Q: The target is a Mut7-C RNAse domain-containing protein from a Candidatus Bathyarchaeota archaeon, possibly just one domain of it: MTPTFLVDGMLGSLNRWLRICGFDTRYIQNAPDGELLEIVEREGRVLLTRDRLLSRKASRAGRTAFFVEGDGDAEKLASVAKRFGLNLGVEMSRCAECGGRLLSVSREDARSSIPSGTYNAYQEFWACVSCGKVYWRGSHWGSIVDTISEARKLAGQS

The starting design is a 66-residue minibinder: GIELSPEQYERFRKIIFFFKYIRKNPRVREVLNRMPKEELQRLYREALESKNEEEIAAAIERVADQ

Backbone model:
């Protein structure tokens, strides 16, 4: 079974990277510990945090929690992947902004939702069913692939 | 500036309706966000093949009620 995650407010970038890798990830800022723990139990999620006290509270309550270490995005992502046996790779299945599912949409179907320059330059598009954001493999794609590749290496994947 | 054929215009309206319907219904969003990617993709194709907005809504609700 593929784990699902809840990421607290200290790990916003990790949240986005997990979503880019296709994992169902909730991101919640400024919520009391009790509320976070209730959601984790109700939804069966793994709690990812840099708050040692919250991590211990979750463990004492019988919930799965992980204290995330690492100095950068690739290191943090790799540590989660190692701990939970995740295969890292870019998936166009989850919205990095809201976590909703992505649909593959044709260039013509996406036309009204993208700039004309983008329509002319790219052929593959995805749209989020929850928030409507449209994605394509733009100028930042190389750095995304590089970060995931680095995380894979750090996690012992090739 | 782009002129759309009646068929292209109708397809465009269906796409807008499909996404708008899901965005406006938190219950639907919650279910669809948990379904397999391939099932969601199939629903999208079915919606675009539907005759009208009423059929699109019905298709979405059928899946959301599973």
């Amino acid at each position: 079974m593929t784990p699902t995650f809840l990421v607290d407010g200290m790990l916003g970038s990790l949240n986005r990277w997990l979503r880019i890798c296709g994992f169902d990830t909730r991101y919640i800022q400024n919520a009391p510990d009790g509320e976070l723990l209730e959601i984790v139990e109700r939804e069966g999620r793994v709690l990812l945090t840099r708050d040692r006290l919250l991590s211990r509270k979750a463990s004492r309550a019988g919930r799965t929690a992980f204290f995330v270490e690492g100095d950068g995005d690739a290191e943090k992502l790799a540590s989660v992947a190692k701990r939970f046996g995740l295969n890292l790779g870019v998936e166009m299945s989850r919205c990095a902004e809201c976590g909703g599912r992505l649909l593959s949409v044709s260039r013509e179907d996406a036309r009204s939702s993208i700039p004309s320059g983008t329509y002319n330059a790219y052929q593959e598009f995805w749209a989020c069913v929850s928030c409507g954001k449209v994605y394509w493999r733009g100028s930042h794609w190389g750095s995304i692939v590089d970060t995931i590749s680095e995380a894979r290496k750090l996690a012992g994947q090739s | 500036g782009i002129e759309l054929s009646p068929e292209q215009y109708e397809r465009f309206r269906k796409i807008i309706f499909f996404f708008k319907y899901i965005r406006k219904n938190p219950r639907v969003r919650e279910v669809l966000n948990r379904m397999p990617k391939e099932e969601l993709q199939r629903l999208y194709r079915e919606a675009l093949e539907s005759k009208n907005e009423e059929e699109i809504a019905a298709a979405i609700e059928r899946v959301a009620d599973q």

Where do they meet?

A: The site includes the target's strand from Leu102 to Val105, the helix carrying Asp109 and Ser112, the stretch from Ala127 to Gly132, and loop residues such as Ser93, Arg94 and Arg101. All structures and outcomes here come from computation, not from measurement. Each variant is compared with the reference, the best design so far.

Q: What happens with K37R, in the binder's third helix?

A: It is predicted to be tolerated, and the reference stays. Lys37 only grazes the target around Ser93 and Arg101. Arg37 reaches the backbone of the target's Met92 with a hydrogen bond, but exchanging one long, positive side chain for another brings no clear gain.

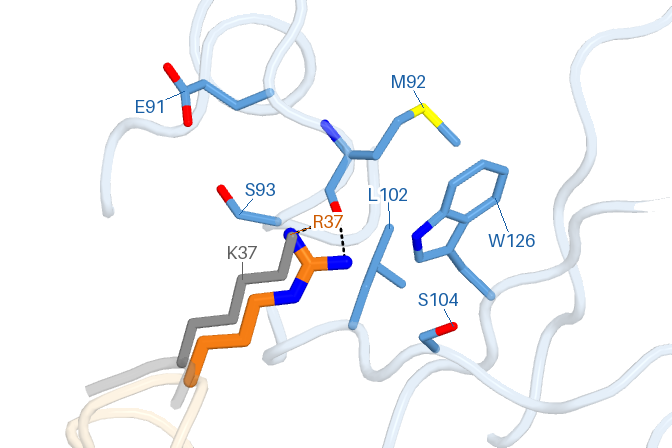
K37R near the target's Met92, Ser93 and Leu102, with the old side chain gray, the new one orange and target residues blue. Here and below, any dashes link polar atoms that lie close in one sampled model; some don't hold up in repeat predictions, and the text doesn't count them.

Q: And K37Q?

A: This variant is expected to be a stronger binder and becomes the reference. Gln37 rests against the target's Ser93 and hydrogen bonds to Arg101 and the backbone of Leu102. A neutral amide can both donate and accept hydrogen bonds, which probably suits a spot flanked by an arginine and exposed backbone.

Nearby, the binder's Leu32 gains a backbone hydrogen bond to Arg101. Its Asn33 trades contacts with the target's Gly100 and Arg101 backbone for hydrogen bonds to Asp24 and Arg94.

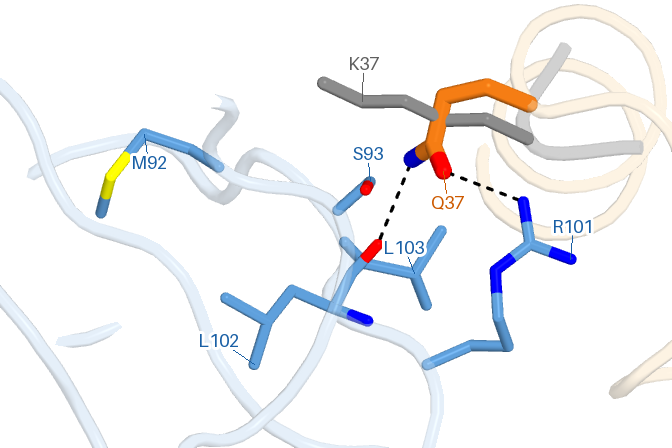
K37Q beside the target's Ser93, Arg101 and Leu102.

Q: With Gln37 in place, what does I15F do in the first helix?

A: The modelled interaction is essentially unchanged, so Ile15 stays. Isoleucine lies against the target's Asp109, and phenylalanine extends that contact to Val105 and Ala110. The ring fits, but touching more of the target does not help here.

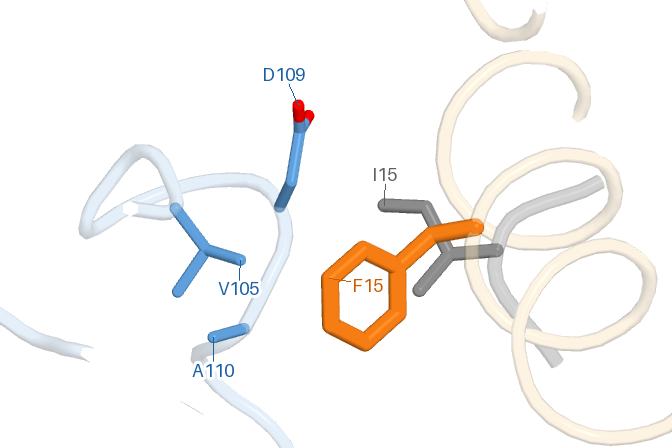
I15F with the target's Val105, Asp109 and Ala110.

Q: How does Q37L fare?

A: It is far inferior by the score. Leucine's side chain cannot make glutamine's hydrogen bonds and only brushes the target's Ser93, Arg101 and Leu102. The binder's Leu32 and Asn33 also lose the bonds that arrived with Gln37, so the cost seems to spread beyond one residue.

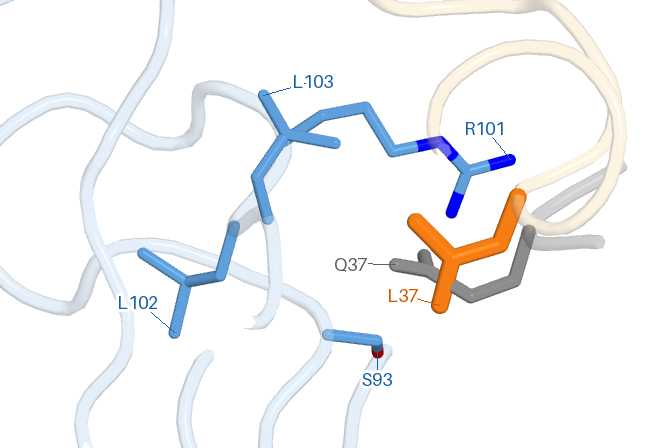
Q37L among the target's Ser93, Arg101, Leu102 and Leu103.

Q: What about F19T, in the first helix?

A: The modelled interaction gets weaker. Phe19 lies across the target's Ala127, Cys128 and Val129, whereas Thr19 hardly reaches that stretch. The binder's Arg29 also loses its contact with the target's Ser130. A small polar side chain probably leaves this largely nonpolar patch uncovered.

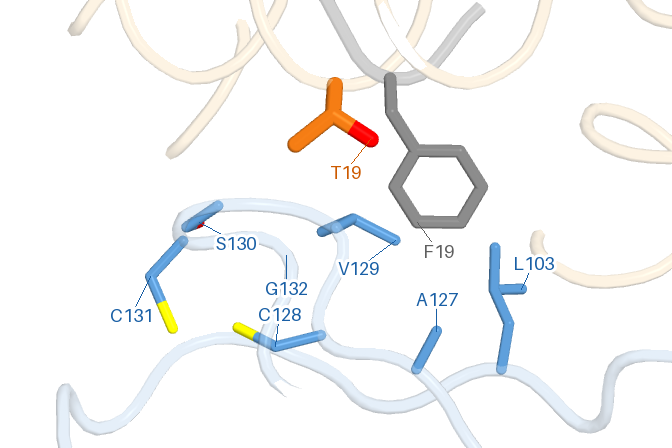
F19T by the target's segment from Ala127 to Gly132.

Q: And F12E, earlier in that helix?

A: The change is predicted to be damaging, and the binder adopts a different pose. Phe12 packs against the target's Ser112, while Glu12 ends up in faint contact with Leu103 and Val129. A negative charge may be unwelcome near the target's acidic Glu108 and Asp109, though the shift makes a single cause hard to assign.

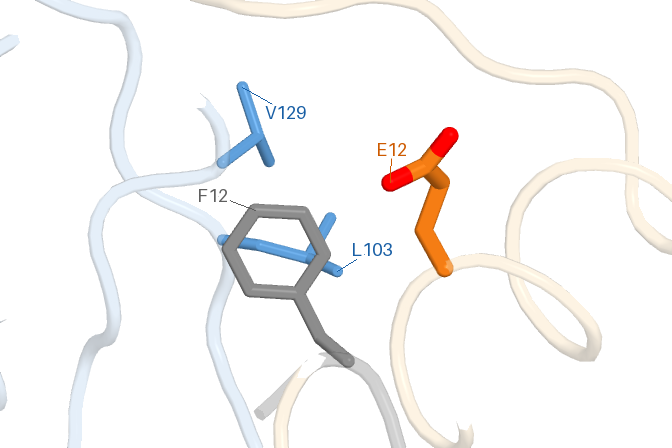
F12E with the target's Leu103 and Val129, the old binder laid onto the new pose.

Q: What comes of Q37Y?

A: A much weaker binder is expected. Tyr37 skims the target's strand from Leu102 to Ser104 and keeps neither of glutamine's hydrogen bonds. Its hydroxyl is polar, but at the end of a rigid ring it is presumably misplaced for those partners.

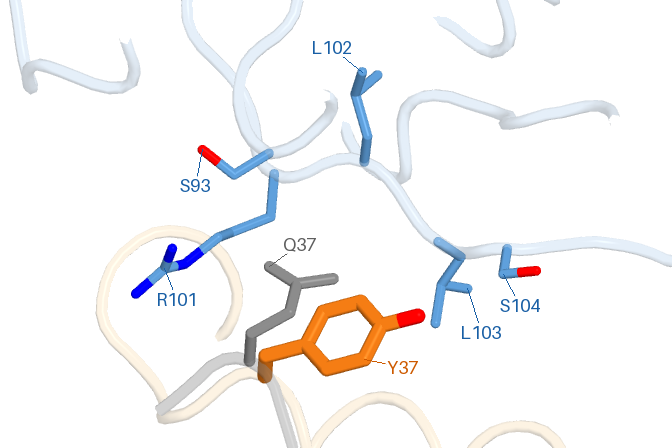
Q37Y near the target's Ser93 and Arg101 to Ser104.

Q: How about I15P?

A: It is inferior by the score. Pro15 still touches the target's Asp109, as Ile15 does, but the salt bridge from the binder's Arg11 to Asp109 disappears. Proline lacks the backbone NH that a helix needs, so it may distort this turn. New packing by the binder's Phe19 and Gln41 does not compensate.

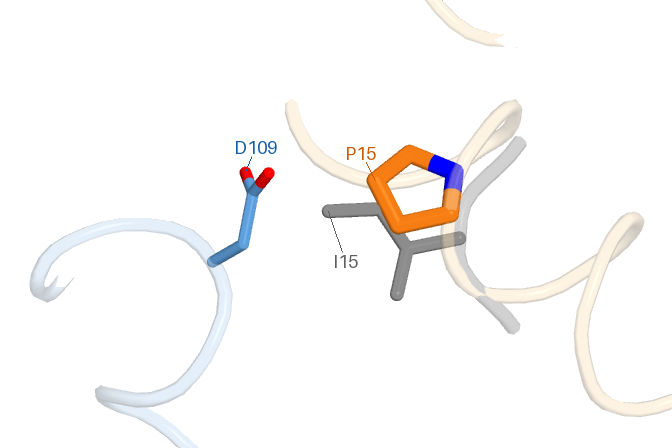
I15P next to the target's Asp109.

Q: What does Q37M do?

A: The modelled interaction gets much weaker. Methionine is flexible and close to glutamine in size, and it does pack against the target's Ser93 and Arg101. Yet the hydrogen bonds to Arg101 and Leu102 are gone, which suggests that filling the space is not enough.

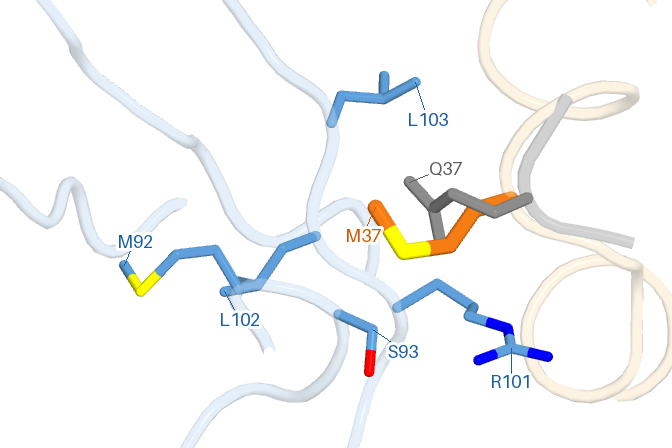
Q37M with the target's Met92, Ser93, Arg101 and Leu102.

Q: And Q37W?

A: It is predicted to be severely damaging. Trp37 keeps a hydrogen bond to the backbone of the target's Leu102 but loses the one to Arg101, along with the Ser93 contact. As with leucine, tyrosine and methionine, the binder's Leu32 and Asn33 give up their newer bonds. The ring NH can only donate, so it likely does just half of the amide's job.

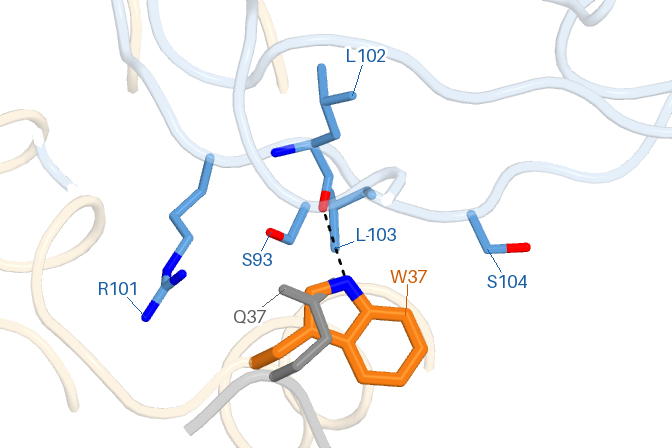
Q37W beside the target's Ser93, Arg101, Leu102 and Ser104.

Q: What about Q41E, a turn further along the third helix?

A: This variant is expected to be a weaker binder. Gln41 packs on the target's Ser104 and hydrogen bonds to its backbone. Glu41 retains a bond there and packs on Leu103 instead, so the contacts alone do not explain the decline. Holding a charge against the strand may cost more than holding a neutral amide.

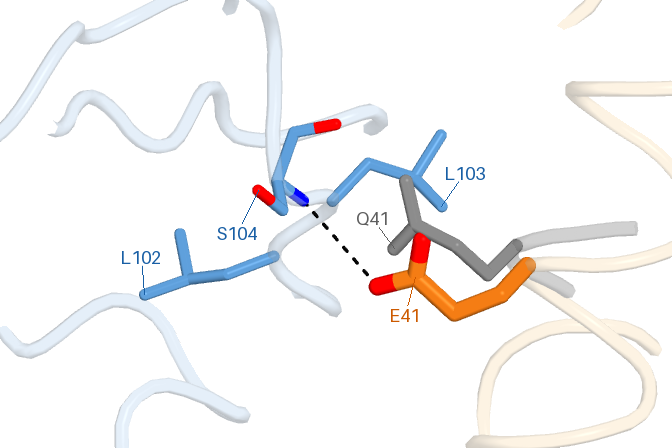
Q41E against the target's Leu102, Leu103 and Ser104.

Q: How does I22V, in the first helix, compare?

A: It is about level by the score, and the reference is kept. Both side chains pack on the target's Val129, so a branched hydrophobic residue one carbon smaller appears sufficient.

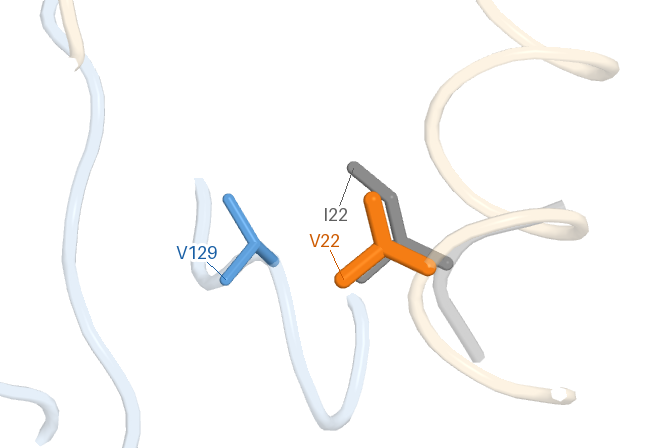
I22V beside the target's Val129.

Q: And L48I, in the third helix?

A: It is predicted to be tolerated, without displacing the reference. Either isomer makes only glancing contact with the target's Asp109, so the branching probably matters little.

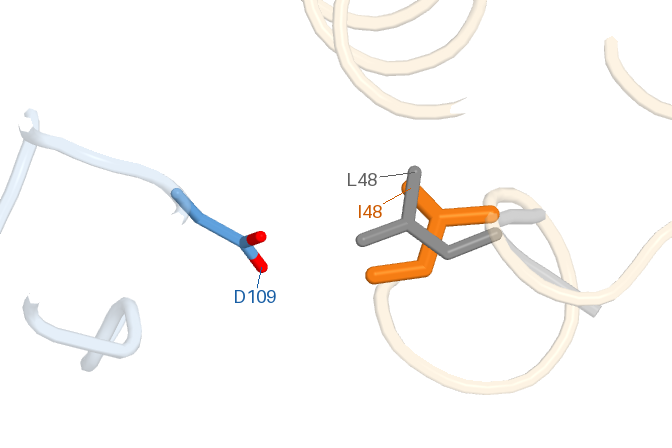
L48I near the target's Asp109.

Q: What happens with F18R, in the first helix?

A: The variant is far inferior by the score. Phe18 packs on the target's Leu103, but with Arg18 the binder cannot be placed with confidence, so there are no new contacts to interpret. Putting a charged group where a ring meets a hydrophobic side chain is a plausible cause.

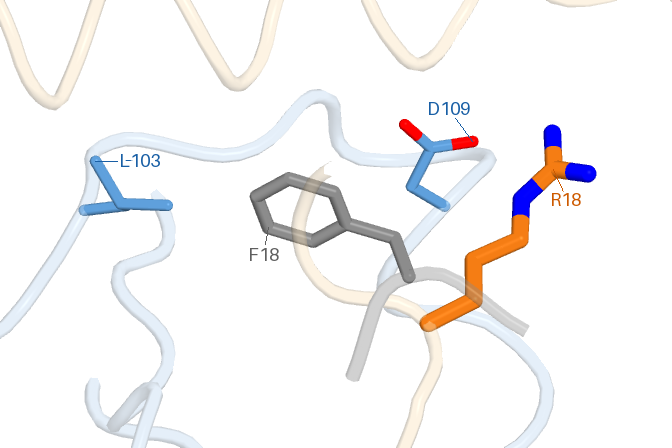
F18R with the target's Leu103 and Asp109.

Q: What about R34L, in the second helix?

A: The modelled interaction holds steady, and Arg34 stays. Arginine and leucine alike make only marginal contact with the target's Arg101, which may be why removing the charge has so little effect.

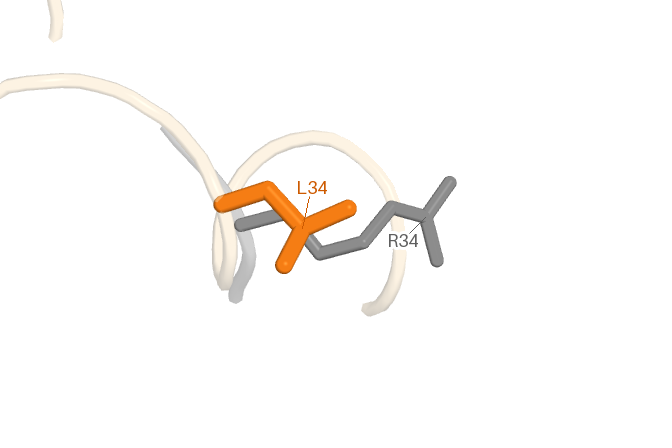
R34L, with no target residue close enough to be drawn.

Q: How does Q41S fare?

A: It is expected to be a much weaker binder. Ser41 just brushes the target's Leu103, losing both the packing on Ser104 and the hydrogen bond to its backbone. Serine is polar but apparently too short. Glutamate, which keeps the reach and a bond, suffers less.

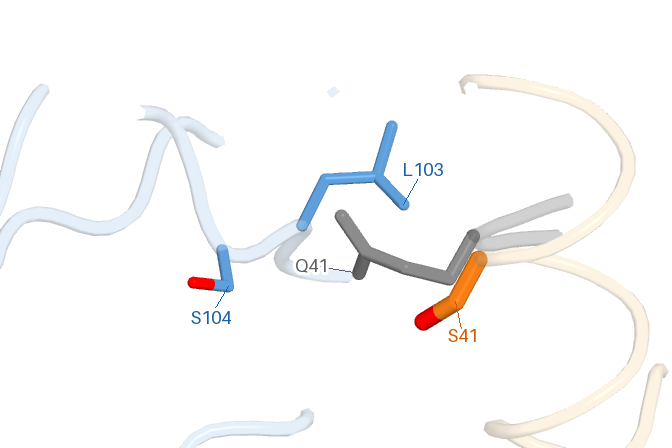
Q41S opposite the target's Leu103 and Ser104.

Q: And S50A, in the loop after the third helix?

A: It makes no real difference by the score, so the reference stands. Neither residue has a consistent contact with the target.

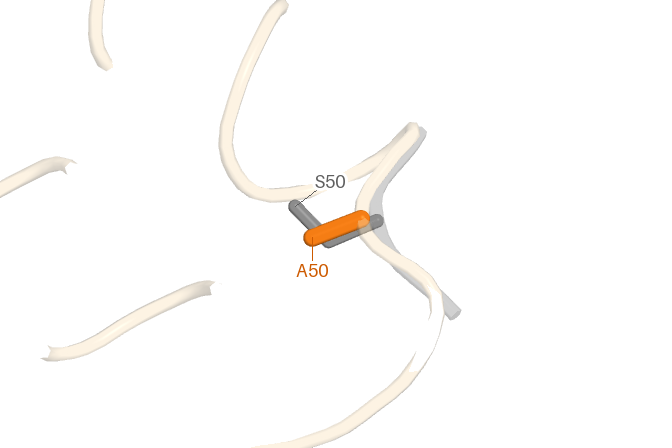
S50A, with no target residue near enough to appear.

Q: What does I15A do?

A: It is predicted to be advantageous, and the variant becomes the reference. Ala15 still packs on the target's Asp109, and other binder residues gain contacts: Leu4 with the target's Glu108, Phe12 with Asp109, and Phe19 with Leu103. A small side chain that favors helices may let the first helix settle more snugly. Phenylalanine's extra bulk brings no such benefit, and proline, though compact, probably disturbs the backbone.

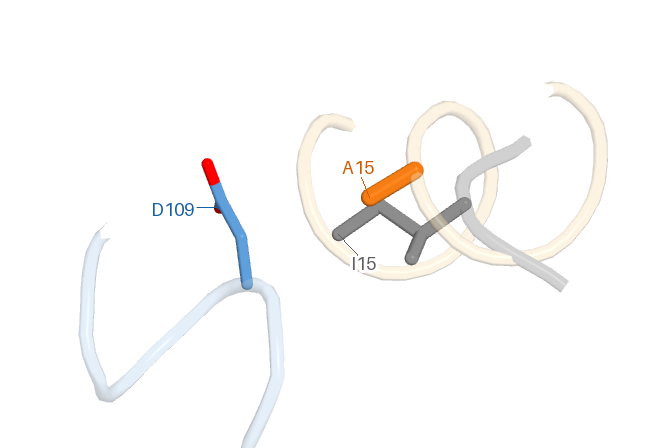
I15A against the target's Asp109.

Q: Which design comes out best overall?

A: The one carrying K37Q/I15A, which is far superior to the start by the score and has a confidently predicted interface: GIELSPEQYERFRKAIFFFKYIRKNPRVREVLNRMPQEELQRLYREALESKNEEEIAAAIERVADQ

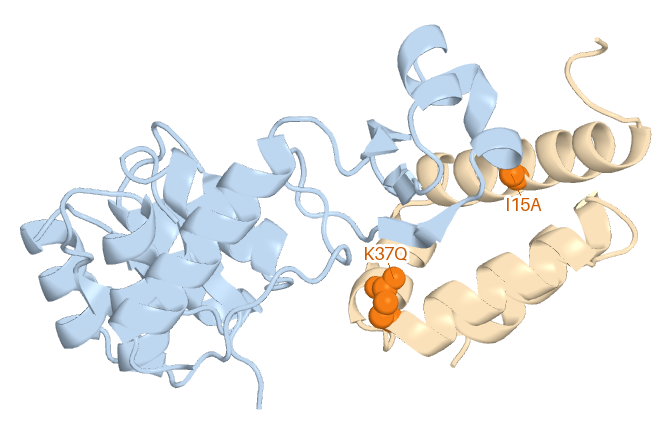
The final complex, with the target pale blue, the binder pale orange and the side chains that differ from the start as orange spheres.

Q: What does this target want from a binder?

A: The predictions favor two glutamines on the binder's third helix. Gln37 hydrogen bonds to the target's Arg101 and Leu102 backbone, and Gln41 to the Ser104 backbone. Both reach and a neutral amide seem to matter: positive, aliphatic and aromatic alternatives all do less well at 37, as do glutamate and serine at 41.

On the binder's first helix, they favor keeping Phe18 against the target's Leu103, Phe19 over Ala127 to Val129, and Phe12 by Ser112. The charged or small polar replacements tried there are best avoided. Binder position 15 does best with alanine and poorly with proline, which costs Arg11 its salt bridge to the target's Asp109.

The binder's Asn33, Leu40 and Tyr44 also contribute contacts, though no variant tests them. Position 22 accepts either isoleucine or valine against the target's Val129, and binder positions 34, 48 and 50 tolerate the changes tried without any predicted gain.